The target was shikimate kinase.

Target sequence: MGIGSARGLGVALVGYRGTGKSTVGRIVADRLGWAFEDADEVLERRVGRPIASIFSERGEPAFRDLEAGTLRELTARSRLVIATGGGVVLREENREVLRAFGFVAWLSARPGTIVDRLRADPAGRPALTAAGLLGEVAEVLGRREALYRELAGAEVDTEGRSPGQVAEAVLAALPGSYREGP

Starting minibinder sequence: MSEEEKEEEKRIAPKLEDLMDWYMLIESFAKKGNLERIKEVIAQVEEFIKEFPKLKNLREKFEEFKKEKLKEAE

In silico complex, binder last:
Amino acid sequence: MGIGSARGLGVALVGYRGTGKSTVGRIVADRLGWAFEDADEVLERRVGRPIASIFSERGEPAFRDLEAGTLRELTARSRLVIATGGGVVLREENREVLRAFGFVAWLSARPGTIVDRLRADPAGRPALTAAGLLGEVAEVLGRREALYRELAGAEVDTEGRSPGQVAEAVLAALPGSYREGP
Amino acid sequence: MSEEEKEEEKRIAPKLEDLMDWYMLIESFAKKGNLERIKEVIAQVEEFIKEFPKLKNLREKFEEFKKEKLKEAE
């Protein structure tokens, strides 16, 4: 067995909410001829209940354990594109699992752009001023950004790009072996 | 549960990403000792759960998390 581990054939999208990970991930998967999974949707499907009720009954640590288990199951597959939850990178074991899974792309946006996208969402948050939401987004992103950067093989800036354009940039960053399909 | 009951339950639950942001904010502000910003986050949670009475225990879970993270920051 060799000392260095080779990355498998998989693509994981990491990044904060409002960067379009699921939309972009579906396009990337279609272009590769691969399957697509949104990890948070898989988690909800496996537990058979909305995540909010798990938080209400069992709290945040139980969610993190379920998140890690779901990630391990998904990353055991190959030829799969995974859109990950924004906080998945917080546990070192999850970062190790993603690194072994394959290519990791970080979908990035500035806090102001994320705020605009969140405020446009009709199912949105309780009322906050734009400045208040900006402060919150900057705080959360500031804690996670170094982790995304350290993990990812490429940062793909989503500013001013359509989901299709972002997906093209992800595909262009992939190792050549990923694009040698039929 | 029926397919219809599962869909109704999803409609009344907060988004996962909102919950995750609130937990992250509490942890961050606890490390900084910023109790006023933590109070603001909990007020957001309280306002949100008024529309979802099945989730009323959520405030207590956030309070437990706050206490844990403030203790870790000592």
């Amino acid at each position: 067995m060799g000392i260095g581990s080779a990355r498998g054939l998989g693509v994981a999208l990491v990044g904060y909410r409002g960067t379009g990970k699921s939309t972009v991930g579906r396009i990337v998967a279609d272009r590769l001829g691969w399957a697509f999974e949104d990890a948070d949707e898989v988690l909800e499907r496996r537990v058979g209940r909305p995540i909010a009720s798990i938080f209400s009954e069992r709290g945040e640590p139980a969610f993190r354990d379920l998140e890690a288990g779901t990630l391990r199951e998904l990353t055991a597959r190959s030829r799969l594109v995974i859109a990950t939850g924004g906080g998945v990178v917080l546990r070192e074991e999850n970062r190790e699992v993603l690194r072994a899974f394959g290519f990791v792309a970080w979908l990035s946006a500035r806090p102001g752009t994320i705020v605009d996208r969140l405020r446009a969402d009709p199912a949105g948050r309780p009322a906050l001023t734009a400045a208040g939401l900006l402060g919150e987004v900057a705080e959360v992103l500031g804690r996670r950004e170094a982790l995304y950067r350290e993990l990812a093989g490429a940062e793909v800036d989503t500013e001013g790009r359509s989901p299709g354009q972002v997906a093209e940039a992800v595909l262009a960053a992939l190792p050549g072996s990923y694009r040698e399909g039929p | 549960m029926s397919e219809e009951e599962k869909e109704e339950e999803k409609r009344i639950a907060p988004k996962l990403e909102d919950l995750m942001d609130w937990y992250m904010l509490i942890e961050s502000f606890a490390k900084k000792g910023n109790l006023e910003r933590i109070k603001e986050v909990i007020a957001q949670v309280e306002e949100f759960i008024k529309e979802f009475p099945k989730l009323k225990n959520l405030r207590e879970k956030f309070e437990e998390f706050k206490k844990e993270k403030l203790k870790e920051a000592e």

All structures and binding outcomes described here were predicted computationally rather than measured.

Step 1 changed the binder's L to V at position 16 and gave a far better predicted binder. In the first helix, L16 had rested against target D40, I51, F55 and F63, whereas V16 touched just I51 and A52. Binder E17 also lost its salt bridge to target R17. The contacts did not readily explain the gain, but V16 was carried forward.

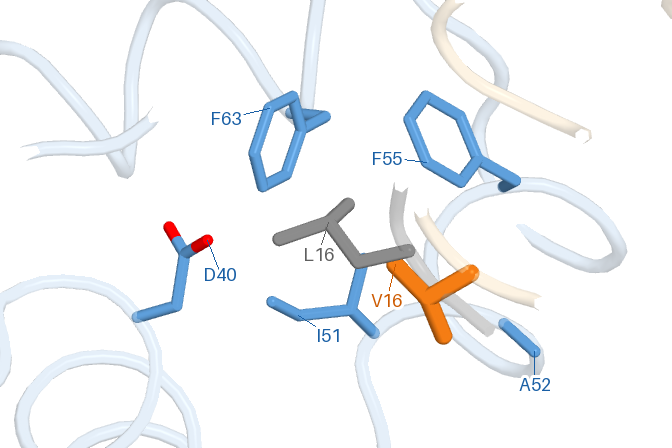
L to V at position 16 near target D40, I51, A52, F55 and F63, with the old side chain gray, the new one orange and target residues blue. Each close-up shows one of several predicted models, with close polar atoms joined by dashes; the discussion ignores those that don't recur across predictions.

Step 2 combined E to G at position 17 with Q to K at position 44, and the modelled interface deteriorated sharply. K44 replaced a hydrogen bond to target E136 with a salt bridge, but G17 hardly reached target R17. The binder shifted, and its L19 and L55 left target A52. Glycine may have weakened the first helix, although neither mutation was tested alone.

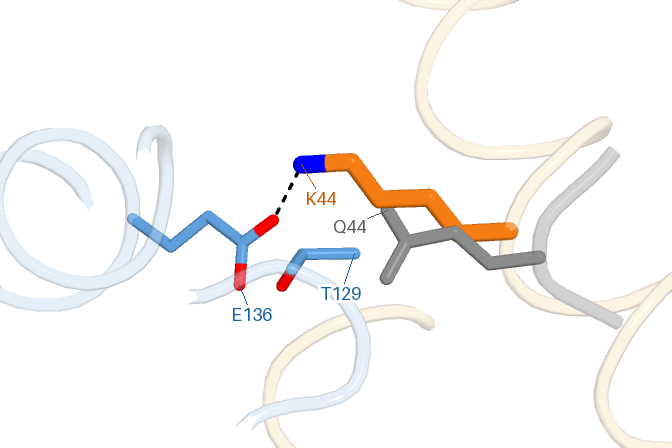
Q to K at position 44 near target T129 and E136, with the old binder laid onto the new pose.

In step 3, K to E at position 32 greatly underperformed the best design so far in silico. Binder K32 had formed a salt bridge with target E139, while E32 only grazed target R143. Losing that charge pair without a firm replacement was a plausible cause, even though binder S28 gained contact with R143.

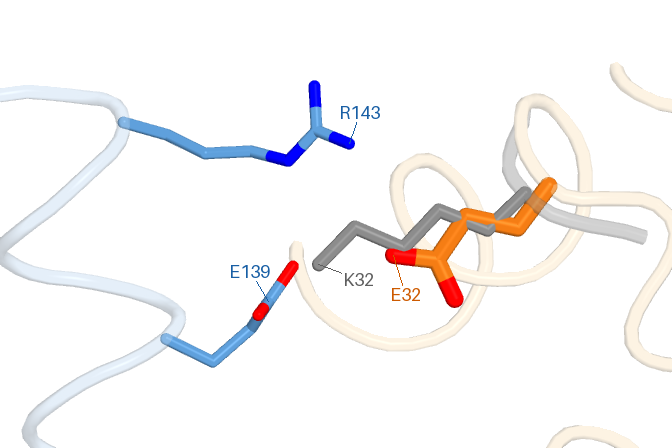
K to E at position 32, with target E139 and R143.

Step 4 paired E to I at position 9 with K to E at position 32, and the modelled interface improved. Binder E9 had touched target P50; I9 lay against A52 and S53. This time E32 formed a salt bridge with target R143, binder D21 gained one with target R144, and binder W22 hydrogen-bonded to target E136. Only I9 distinguished this variant from step 3, suggesting that its nonpolar contact helped seat the helix in a way that suited E32. Both mutations were kept.

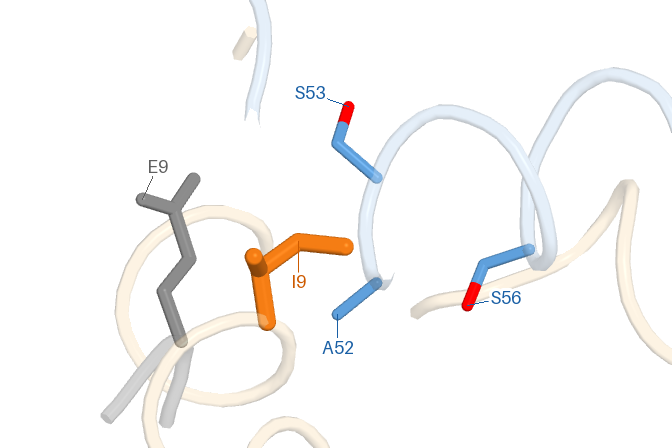
E to I at position 9 near target A52, S53 and S56, with the old binder laid onto the new pose.

Step 5 introduced Y to N at position 23 and K to N at position 61, producing a much poorer predicted binder. Y23 had leaned on target F55 and E60, and K61 on target R58 and G59. The variant could not be placed reliably, so its contacts were unknown; asparagine may have been too short at either site.

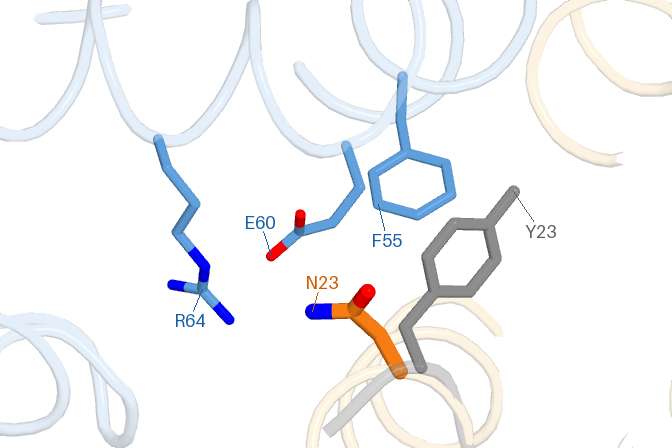
Y to N at position 23 near target F55, E60 and R64, with the variant laid onto the earlier pose.

In step 6, I to A at position 9 together with Y to H at position 23 was expected to reduce affinity greatly. Neither new residue held a stable contact, so their packing against target A52 and S53, and against F55 and E60, disappeared as the binder moved. Either smaller side chain could have been responsible.

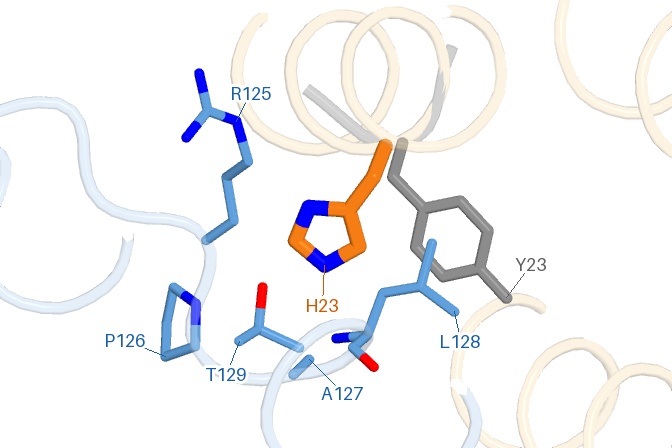
Y to H at position 23 with target R125 through T129, and the old binder laid onto the new pose.

Step 7, A to L at position 13, underperformed in silico. Binder A13 had only brushed target A52, while L13 pressed against both P50 and A52. Binder I9, one helical turn away, lost its own contact with A52, suggesting that the two side chains competed for a small surface.

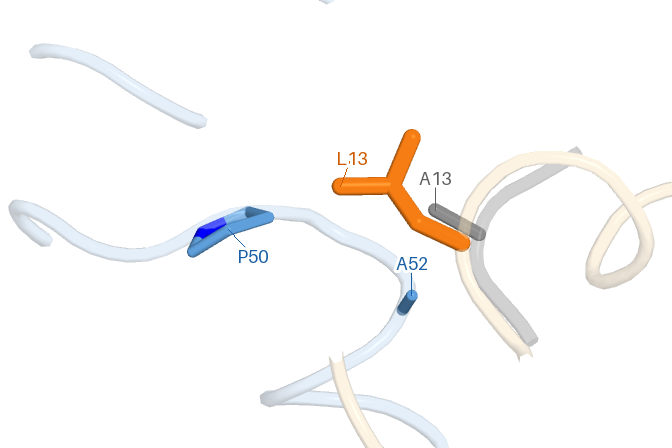
A to L at position 13, with target P50 and A52.

With P to E at position 14 in step 8, the modelled interface deteriorated markedly. Binder P14 had made marginal contact with target A123, and E14 found no lasting partner. The pose changed, separating binder I9 from target A52 and binder F29 from target R143. Proline may therefore have mattered by shaping the first helix.

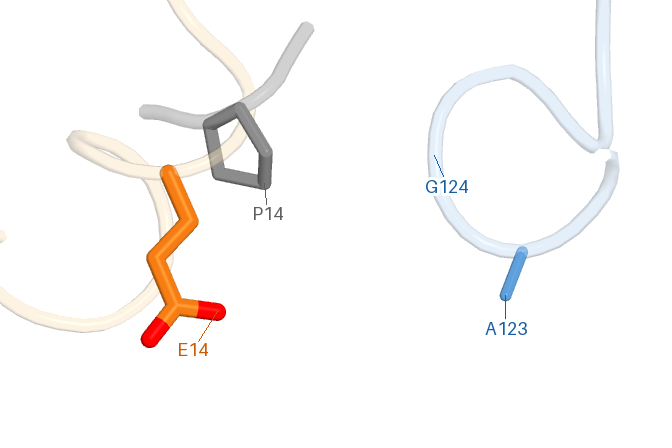
P to E at position 14, with target A123 and G124.

Step 9 tested V to Y at position 16 with Q to Y at position 44 and yielded a far poorer predicted binder. The binder's Y16 touched target I51 and A52, where valine had touched A52 and F55. Y44, in the second helix, reached target A127 and L128 and hydrogen-bonded to the A127 backbone. Meanwhile, binder I9 and W22 lost their packing against target A52 and E136, respectively. One or both rings may have displaced more useful contacts.

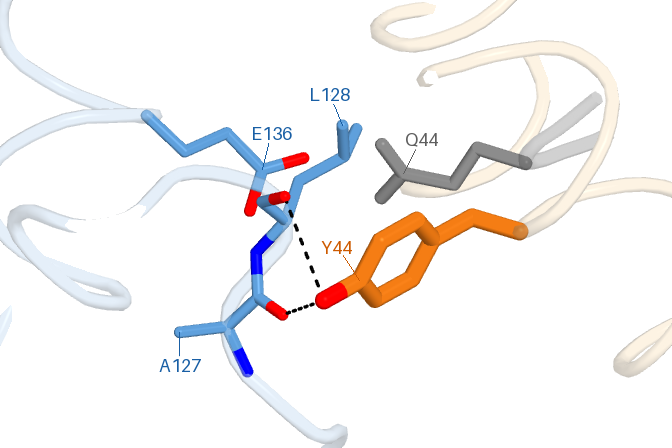
Q to Y at position 44, with target A127, L128 and E136.

Step 10 combined L to G at position 55 and K to R at position 61, and strongly underperformed in silico. In the binder's loop, G55 gave up a faint contact with target S56. R61 stayed against target R58 and G59 and added a hydrogen bond to the E57 backbone. These small changes did not account for the decline, though glycine could have loosened the loop.

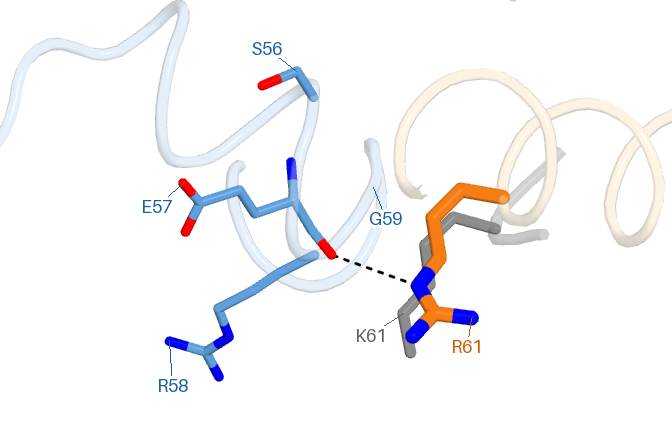
K to R at position 61, with target S56, E57, R58 and G59.

In step 11, D to L at position 18 and M to I at position 20 were together expected to reduce affinity substantially. Binder D18 had formed salt bridges with target R17 and R125, whereas L18 merely lay against P126. I20 retained methionine's contacts with target F55 and F63. The lost charge pairs seemed the likelier cause, but a poorer fit of the branched isoleucine could not be excluded.

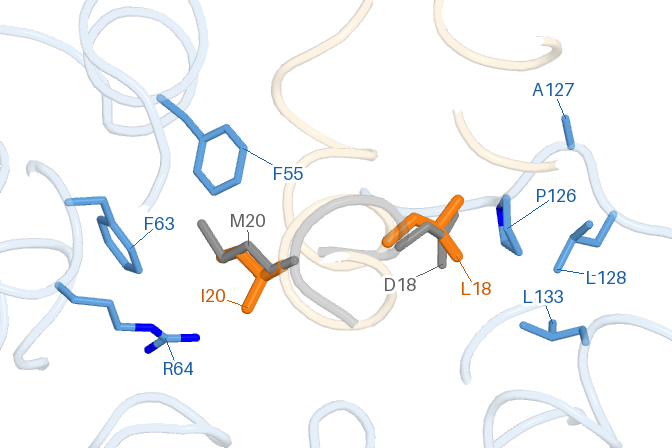
M to I at position 20 and D to L at position 18, with target residues including F55, F63 and P126.

Step 12 changed L to S at position 58, giving a much poorer predicted binder. This third-helix residue kept both its contact and its backbone hydrogen bond with target S56. However, binder V16 lost target F55, and binder K61 lost target G59. Leucine's nonpolar bulk may have supported the surrounding packing in a way that serine could not.

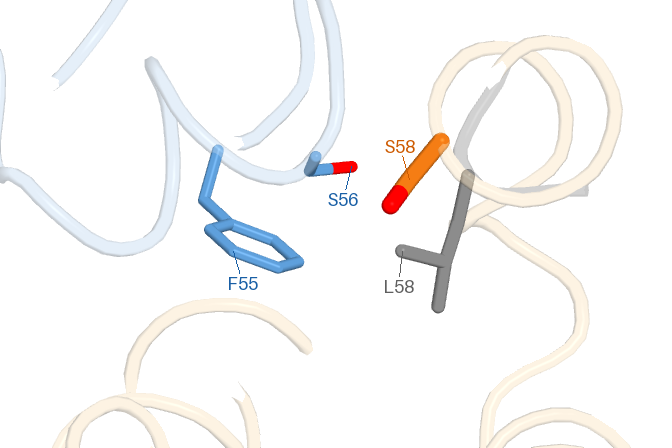
L to S at position 58, with target F55 and S56.

After A to I at position 13 and F to W at position 29 in step 13, the modelled interface deteriorated severely. A13 had sat at the edge of target A52, and F29 against target R143. No dependable binding pose emerged for the variant, so crowding by either larger side chain remained only a possibility.

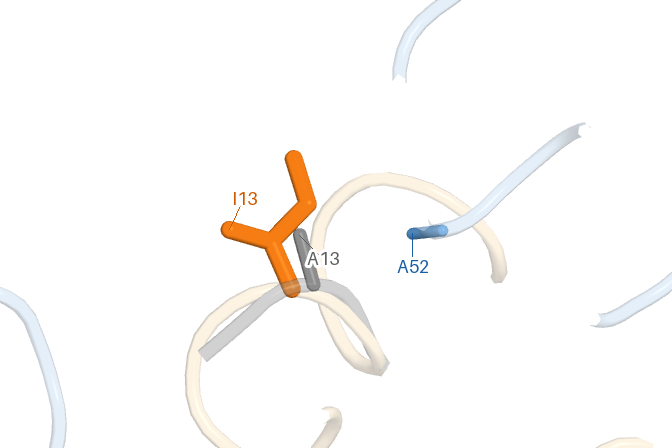
A to I at position 13 near target A52, with the variant laid onto the earlier pose.

Step 14, E to R at position 32, was expected to reduce affinity. The residue's salt bridge switched from target R143 to E139. At the same time, binder R37 lost its bridge to E139, and binder F29 came away from R143. In this setting, a positive residue appeared to compete with R37 for a partner.

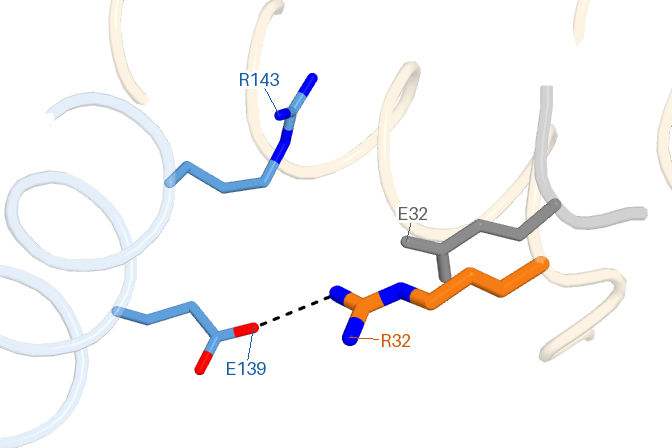
E to R at position 32, with target E139 and R143.

Step 15 joined P to M at position 14 with E to D at position 51 and underperformed by a wide margin in silico. Binder P14 had scarcely touched target A123, and E51 had no consistent target contact. The variant's placement was uncertain. A structural role for proline would fit both this result and step 8, although D51 might also have contributed.

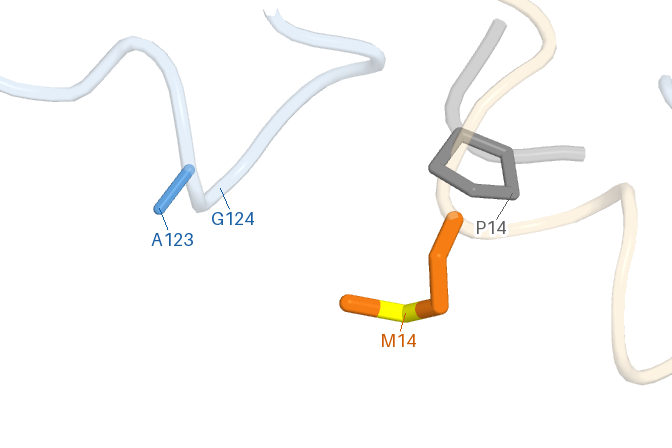
P to M at position 14, with target A123 and G124.

Step 16 combined V to L at position 16 with M to E at position 24 and outperformed the best design so far, still that of step 4, in silico. L16 added target I51 to the contacts with A52 and F55. M24 had lain against target L90, V140 and R143; E24 kept L90 and formed a salt bridge with R144. An acidic side chain plausibly suited this arginine-bearing patch. Leucine had fared much worse than valine in step 1, but the surrounding sequence had since changed, so neither mutation could be credited alone. Both were kept.

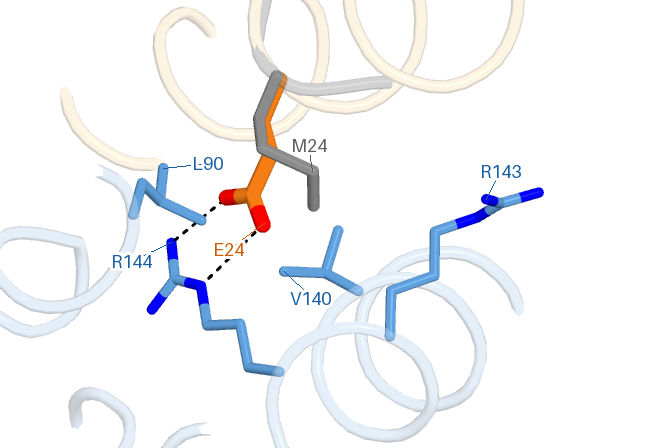
M to E at position 24, with target L90, V140, R143 and R144.

The step 16 variant ranked highest overall and was a far better predicted binder than the start, with a confidently modelled interface. It differed from the start by E to I at position 9, M to E at position 24 and K to E at position 32.

Final sequence: MSEEEKEEIKRIAPKLEDLMDWYELIESFAKEGNLERIKEVIAQVEEFIKEFPKLKNLREKFEEFKKEKLKEAE

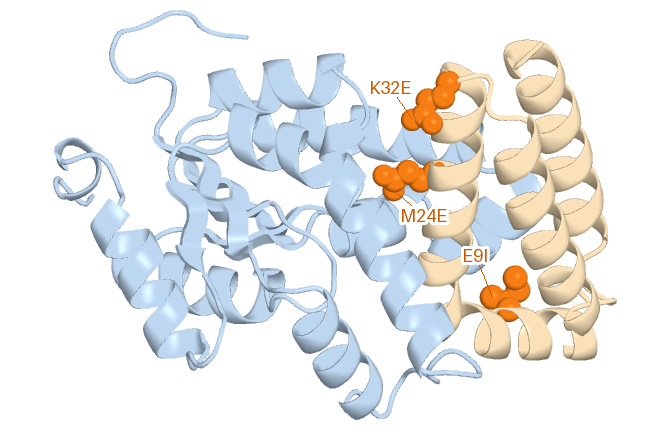
The final complex, with the target pale blue, the binder pale orange and side chains that differ from the start as orange spheres.

Overall, the predictions favored a binder whose first helix matched two kinds of target surface. Against target I51, A52, S53, F55 and F63, they favored nonpolar or aromatic side chains: binder I9, L19, M20 and Y23, with L or V at position 16 depending on context. Binder L58 and K61 extended the interface from the third helix. Against the target's arginines, they favored acidic side chains, with binder D18 facing R17, D21 facing R17 and R144, E24 facing R144, and E32 facing R143. E32 was favored only alongside I9. Binder W22 and Q44 supplied hydrogen bonds to target E136, and binder R37 paired with target E139.

The predictions disfavored enlarging binder A13, replacing P14 or trading L58 for a small polar residue. On the weaker evidence of paired mutations, they also argued against shrinking Y23, removing the charge of D18, placing tyrosine at positions 16 and 44, or introducing glycine at position 17 or 55.